Substitutions in a nanobody against the flagellar protein FliT

The starting design is a nanobody modelled against a largely helical surface of the bacterial flagellar protein FliT. All structures here are computed, and each binding change reflects how a predictive model rates that variant's interface, with nothing measured.

Target sequence: MEPLEKKIRLFRKMKELASQQQSCLEEDRLDDYFKLARQRDQLRSQIAMDERAAGHPSAEKRKGVNPTAGKEAMEMVEIIRLIRQIDAGIRETLIRKKESLSLEIREMRKGRTAMKGYRNQPQKNAKFIDRNG

Starting nanobody: QVQLVESGGGLVQAGGSLRLSCAASGRNISDEIVGWFRQAPGKEREFVAVVNEEFGLRDYAHSVKGRFTISRDNAKNTVYLQMNSLKPEDTAVYYCAVFTLERGGKLYDYWGQGTQVTVSS

Structure prediction before any mutation:
């Protein structure tokens, strides 16, 4: 398999994994989401290894001028752009889920006052948490 | 909004070298897909080189492999094309392009206006 064709195939697989991650996240299947994330990391490492092994050779290994070589490079660009687009959507979804959870905690604290009954002492936020940055 | 300004083109004798610069303003392009393309008179625009560090993308047209090197200086928000061992067939207008996302996830292509490279025999 030609190195460029293999690279395109690896990026297509990465796009597929990203799409599955988005579905998993929307369906609250977080275990599957992280499993897919690990598969993407492995794939990214494979691409980096193959890039390093192929090198940037100074020796020309001509197979002839191939006018479709520009099309294959542009196909990789398009696949990567779509992966970035999917990842941007994933980040937006994560932000919304994080904000929704924070709102739920806030509403439960208001209801806790009614549920306690005889001592109207609201629970404070994590006073013992000292976050480093 | 990204603005791209190419520079470094000119007239050079065959076997010579030039370094093209693509300076970006309006947005940091260090994480973007950045490419060089060229168009000779009467020919279609063709791919020359592309880089994206996040995805390990660094590829060249077969006709320039081993002679051209794409690189970037993130502090200057600039991408370079070092062109060595130039041949008359490298004569073209060279364009820098950034393939990016805007807010809301919409895909955009930004192109510079080009810089002329002329290689004399």
């Amino acid at each position: 398999m030609e190195p460029l064709e293999k690279k395109i195939r690896l990026f297509r697989k990465m796009k597929e994994l990203a799409s599955q991650q988005q579905s998993c996240l929307e369906e609250d299947r977080l275990d599957d989401y992280f499993k897919l994330a690990r598969q993407r990391d492995q794939l990214r490492s494979q691409i980096a290894m193959d890039e390093r092994a192929a090198g940037h050779p100074s020796a020309e290994k001509r197979k002839g001028v191939n006018p479709t070589a520009g099309k294959e490079a542009m196909e990789m660009v398009e696949i990567i752009r779509l992966i970035r687009q999917i990842d941007a959507g994933i980040r937006e979804t994560l932000i919304r889920k994080k904000e929704s959870l924070s709102l739920e905690i806030r509403e439960m604290r208001k209801g806790r006052t009614a549920m306690k009954g005889y001592r109207n002492q609201p629970q404070k936020n994590a006073k013992f948490i000292d976050r480093n940055g | 909004q990204v603005q791209l300004v190419e520079s470094g083109g000119g007239l050079v004798q065959a076997g010579g070298s030039l370094r093209l610069s693509c300076a970006a303003s309006g947005r940091n392009i260090s994480d973007e897909i950045v490419g060089w393309f060229r168009q000779a008179p009467g020919k279609e625009r063709e791919f020359v080189a592309v880089v994206n560090e996040e995805f390990g993308l660094r590829d060249y047209a077969h006709s320039v492999k081993g002679r051209f090197t794409i690189s970037r200086d993130n502090a200057k928000n600039t991408v370079y094309l070092q062109m060595n061992s130039l041949k008359p067939e490298d004569t073209a207008v060279y364009y820098c392009a950034v393939f990016t996302l805007e807010r809301g996830g919409k895909l955009y292509d930004y192109w510079g206006q080009g810089t002329q490279v002329t290689v004399s025999s």

Residues are numbered sequentially along each chain, without an antibody scheme. The nanobody's F55 and L57, in CDR2, cover a hydrophobic patch formed by FliT's F11, M14, M76, I80 and I83. I33 in CDR1, F99 in CDR3 and framework residues F37 and F47 extend this cover across the target's G70, A73, M74 and V77. The binder's E32, D59 and D109 form salt bridges with FliT's R84, K7 and R81, respectively. Each round makes substitutions in the parent, meaning the best design so far.

What does F55Y do in CDR2? It gives a predicted gain and becomes the parent. Tyrosine lies against FliT's F11, M14, I80, I83 and R84 just as phenylalanine does, so the contacts do not explain the benefit of the hydroxyl.

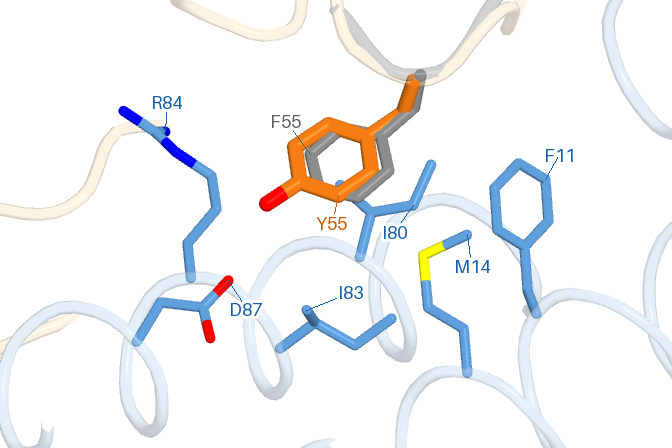
F55Y, with the old side chain gray, the new one orange, and target residues including F11, M14 and I80 blue. The close-ups each come from a single predicted structure, whose polar contacts are dashed; the text goes by what most predictions agree on, which may be fewer bonds.

How does Y55L/F99I fare? It is a far poorer predicted binder and is dropped. In the parent, Y55 covers the hydrophobic patch and F99 meets FliT's M74, V77 and R81, whereas the variant cannot be placed reliably. Smaller aliphatic side chains may fill these sites badly, though their separate effects are unknown.

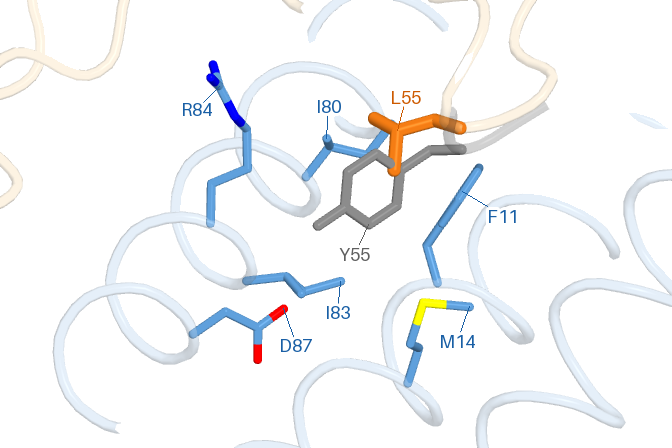
Y55L laid onto the parent's pose, near target F11, M14, I80 and I83.

What happens with L57F in CDR2? The modelled interaction gets weaker, so leucine stays. The ring keeps leucine's contacts with FliT's M76 and I80 and also reaches K7, but touching more of the target need not mean fitting it better.

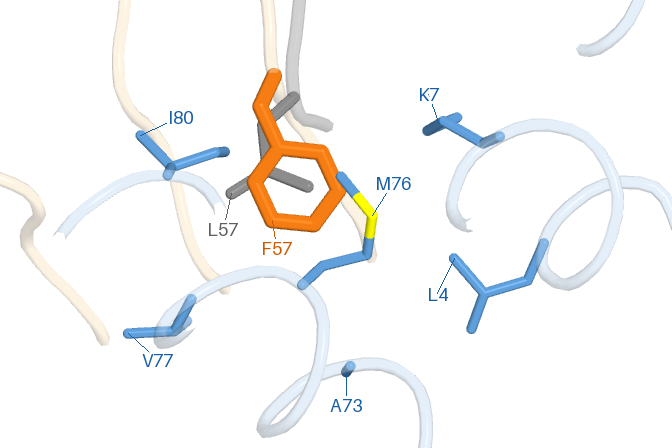
L57F beside target K7, M76 and I80.

And L57Y/L101I? Predicted binding is about the same, and the parent stands. Y57 adds a contact with FliT's K7, while I101 in CDR3 keeps leucine's partners, target R84 and Q85. Elsewhere, the binder's I33 gains target R81 and its Y55 loses M14, changes that may offset each other.

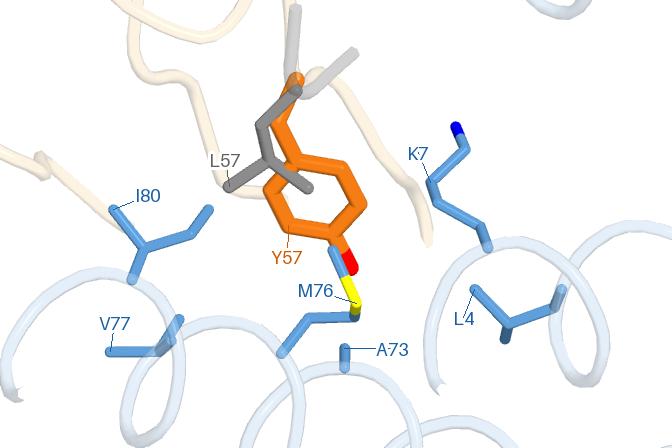
L57Y beside target K7, M76 and I80.

What comes of E54N/D59Y in CDR2? The prediction hardly moves, and neither is kept. Position 54 loses a backbone hydrogen bond to FliT's R44, while position 59 trades its salt bridge with target K7 for packing against L4, A73 and M76. The new packing may compensate for the lost polar contacts.

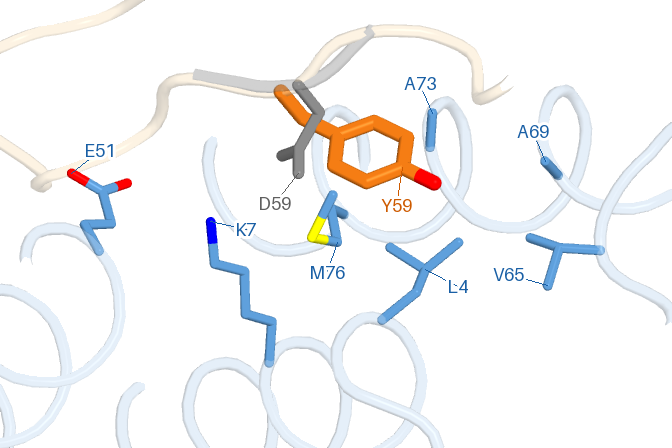
D59Y among target L4, K7, A73 and M76.

How about D59G/L107V? This pair is computed to be highly unfavorable and is discarded. Glycine removes the side chain that pairs with FliT's K7, and valine shortens a CDR3 residue resting on target R81 and Q85. No dependable pose emerges to show which matters more.

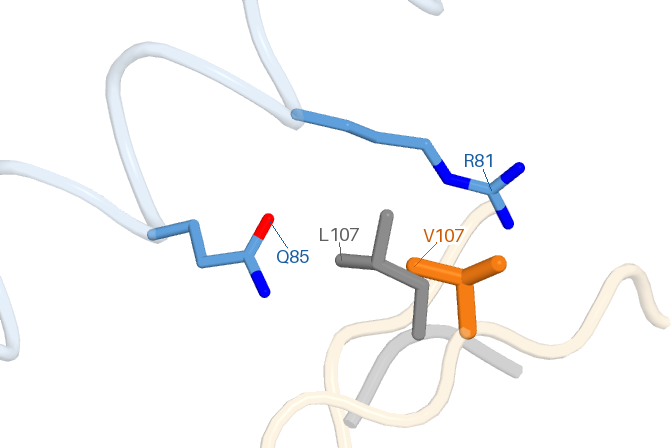
L107V near target R81 and Q85.

What does D59T do alone? It makes a better predicted binder, which becomes the parent. The salt bridge to FliT's K7 gives way to contacts with L4, A73 and M76. Threonine, uncharged and bearing a methyl group, plausibly suits these nonpolar neighbors better than aspartate does.

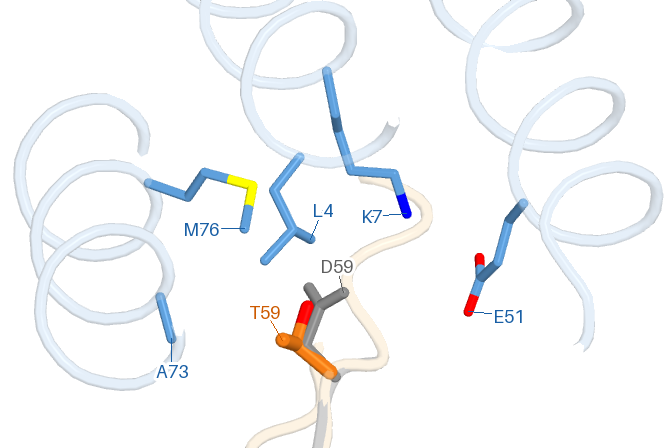
D59T among target L4, K7, A73 and M76.

Where does Y55F/L107P lead? To a predicted gain, and both substitutions are carried forward. The restored F55 has the same partners as tyrosine. P107 keeps FliT's R81 but lets go of Q85, and the binder's L101 now reaches R81 too. Proline may steady CDR3 by restricting its backbone, although this round does not isolate its effect.

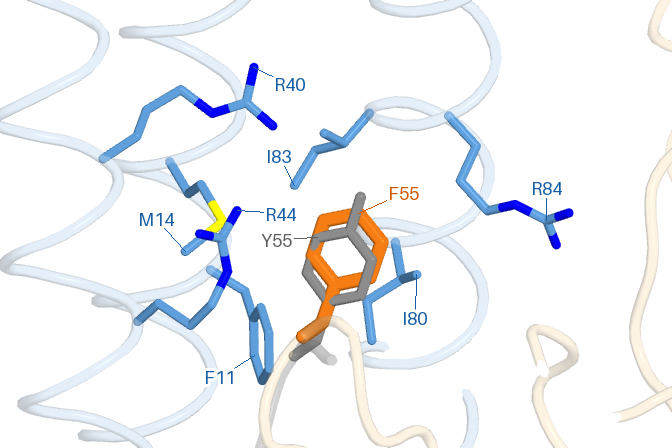
Y55F against target F11, M14, I80, I83 and R84.

Does Y108K in CDR3 make a difference? Hardly any is predicted, and the parent is retained. Position 108 hydrogen bonds to FliT's R81 through its backbone, which lysine can do as well as tyrosine. The neighboring P107 loses its contact with that arginine at no evident cost.

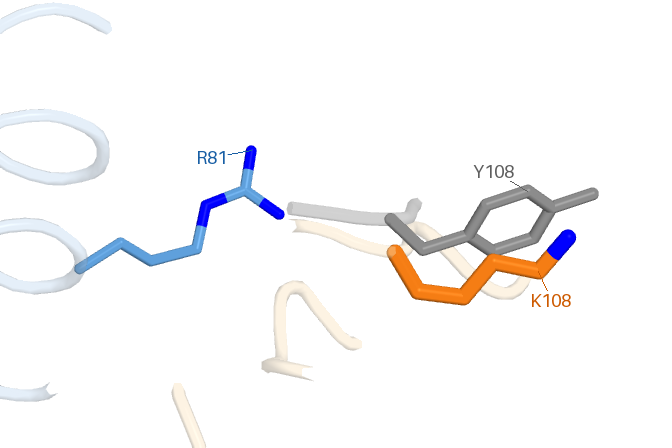
Y108K next to target R81.

What about G105R, also in CDR3? Modelled binding stays level, so glycine remains. Arginine preserves the backbone hydrogen bond to FliT's Q85 and adds a salt bridge to E92, while the binder's D31 and E54 engage target R84 and its P107 loses R81. The cost of removing water from charged groups may cancel the new attractions.

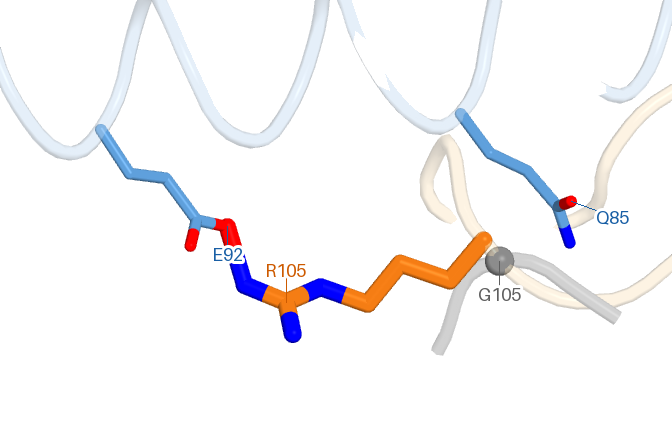
G105R with target Q85 and E92.

How does the parent respond to L57F/T100V? With a large predicted loss, and the pair is set aside. F57 touches FliT's F11, M76 and I80, as leucine does in this parent, and V100 in CDR3 retains threonine's backbone hydrogen bond to target R81. These contacts leave the loss unexplained.

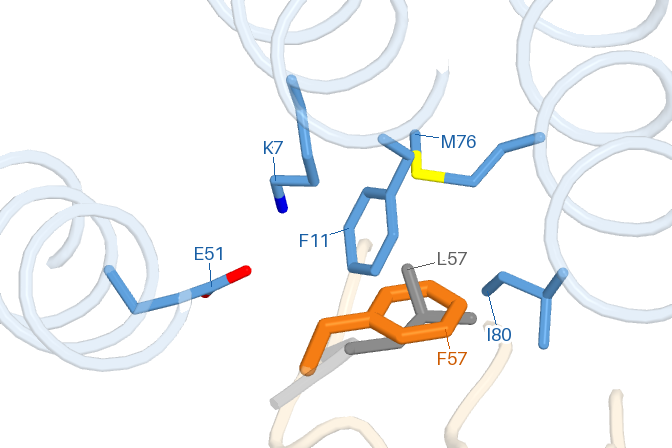
L57F near target F11, M76 and I80.

What follows from P107Q/D109S in CDR3? The modelled interaction gets much weaker, and neither is adopted. Glutamine still lies against FliT's R81 and adds a hydrogen bond, but serine only grazes that arginine where aspartate forms a salt bridge, and the binder's L101 loses touch with it. The missing negative charge is a plausible cause, though it is not tested alone.

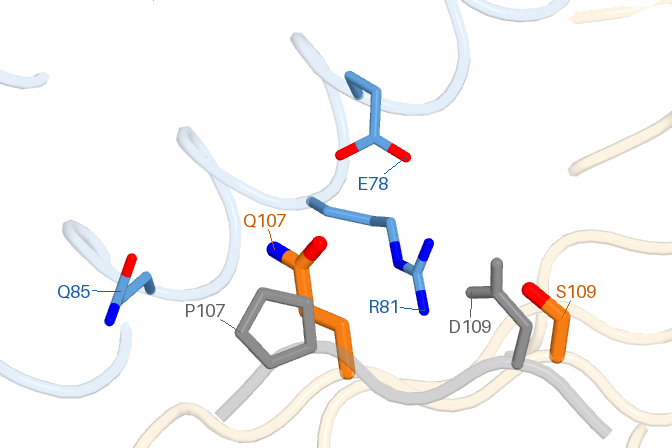
P107Q/D109S around target E78, R81 and Q85.

Does the charge reversal K106E matter? It is computed to be roughly neutral and is not kept. Neither lysine nor glutamate makes lasting contact with FliT from this CDR3 position, which probably explains the indifference.

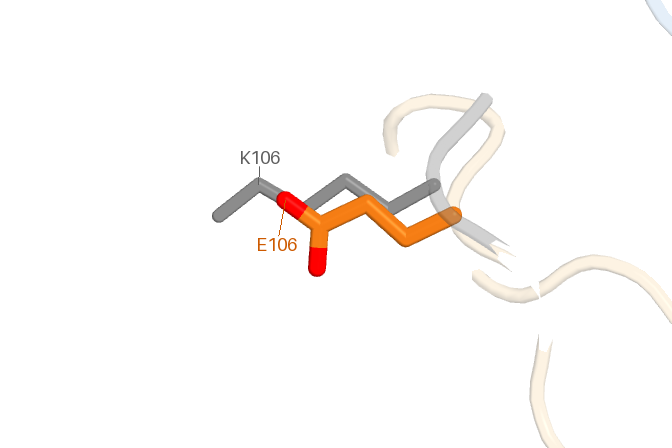
K106E, with no target residue near enough to be drawn.

What is the effect of L57M/Y108F? The variant is a poorer predicted binder, so the parent stays. Methionine keeps FliT's M76 and I80 but exchanges F11 for V77, while F108 maintains the backbone bond to target R81. The binder's E54 also comes close to FliT's D87. Either the altered packing or repulsion between these acids could contribute.

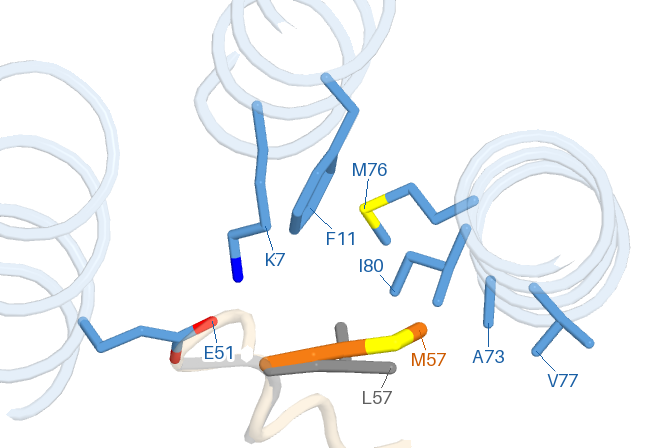
L57M among target F11, M76, V77 and I80.

How does L57F alone behave in the present parent? It brings a large predicted loss and is rejected. The ring adds FliT's K7 to leucine's contacts with F11, M76 and I80, yet its shape may suit the site less well. This substitution could by itself account for the result of L57F/T100V.

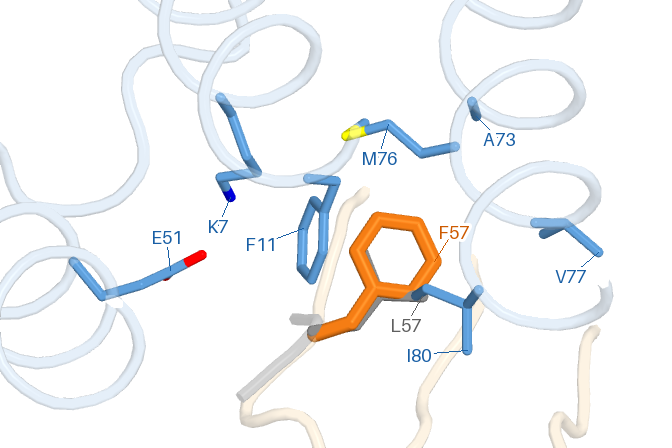
L57F among target K7, F11, M76 and I80.

What does F55L/F99Y do? It is computed to be strongly unfavorable and goes no further. L55 holds FliT's I80, I83 and R84 but no longer reaches F11 or M14, suggesting that a ring is needed to span the patch. Y99 keeps phenylalanine's partners, but the binder's T100 and Y108 lose their backbone bonds to target R81, so either substitution may be responsible.

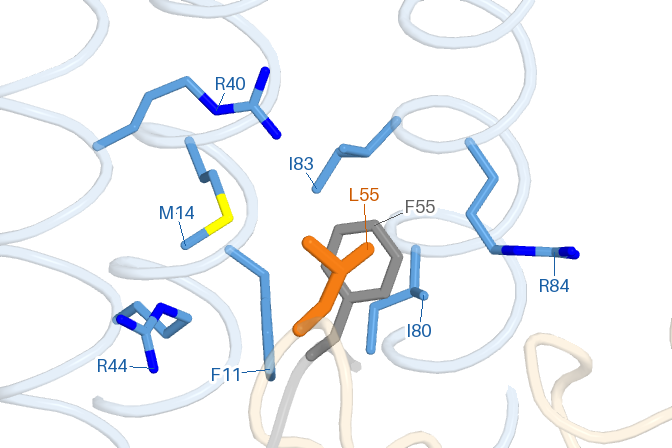
F55L near target F11, M14, I80, I83 and R84.

What happens with I33T in CDR1? Predicted binding is essentially unchanged, and isoleucine stays. The smaller threonine keeps FliT's V77 but gives up I80. The binder's N52 picks up that contact, perhaps making up the difference.

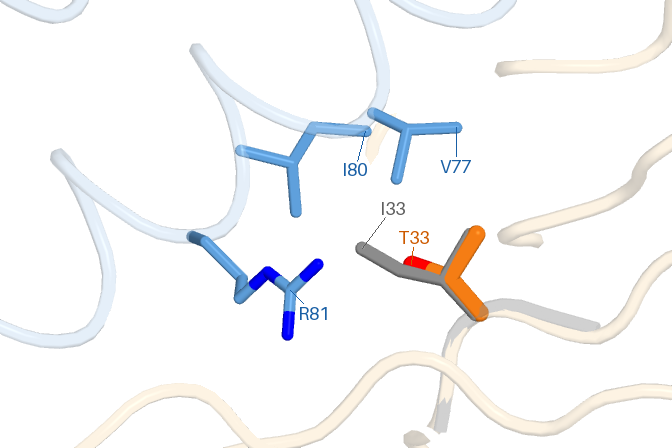
I33T beside target V77, I80 and R81.

And G105I? The modelled interaction is about as strong as before, and the parent is unchanged. The backbone bond to FliT's Q85 persists, and the binder's D31 and E54 again engage target R84. As with arginine, the side chain here seems to matter little.

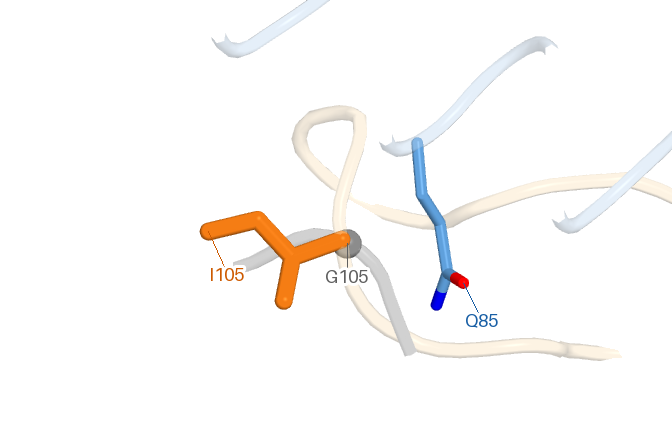
G105I next to target Q85.

The best design overall comes from the Y55F/L107P round. Because position 55 has returned to phenylalanine, it differs from the start only by D59T/L107P. It is a far better predicted binder than the starting nanobody, with moderate confidence in its modelled interface.

Final nanobody: QVQLVESGGGLVQAGGSLRLSCAASGRNISDEIVGWFRQAPGKEREFVAVVNEEFGLRTYAHSVKGRFTISRDNAKNTVYLQMNSLKPEDTAVYYCAVFTLERGGKPYDYWGQGTQVTVSS

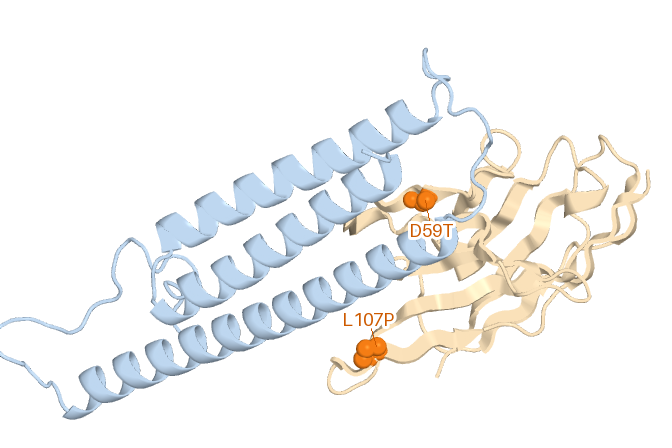
The final complex, with FliT pale blue, the nanobody pale orange and the side chains that differ from the start as orange spheres.

What, then, does FliT want from a binder? The predictions favor hydrophobic cover from the nanobody's F55, L57 and F99, supported by F37 and F47. Position 55 appears to need an aromatic ring, either phenylalanine or tyrosine. Leucine is the preferred choice at 57, and threonine outdoes aspartate at 59 despite the lost salt bridge. Around FliT's R81, the favored arrangement combines the binder's acidic D109, proline at 107 and backbone hydrogen bonds from 100 and 108, while its E32 pairs with target R84.

The predictions argue most directly against phenylalanine at binder position 57. They also disfavor leucine at 55 combined with replacing F99, as well as D59G/L107V, P107Q/D109S and L57M/Y108F, all judged only as pairs. Binder positions 33, 105, 106 and 108 tolerate the single substitutions tried, but none of these brings a predicted gain, even when it adds a salt bridge.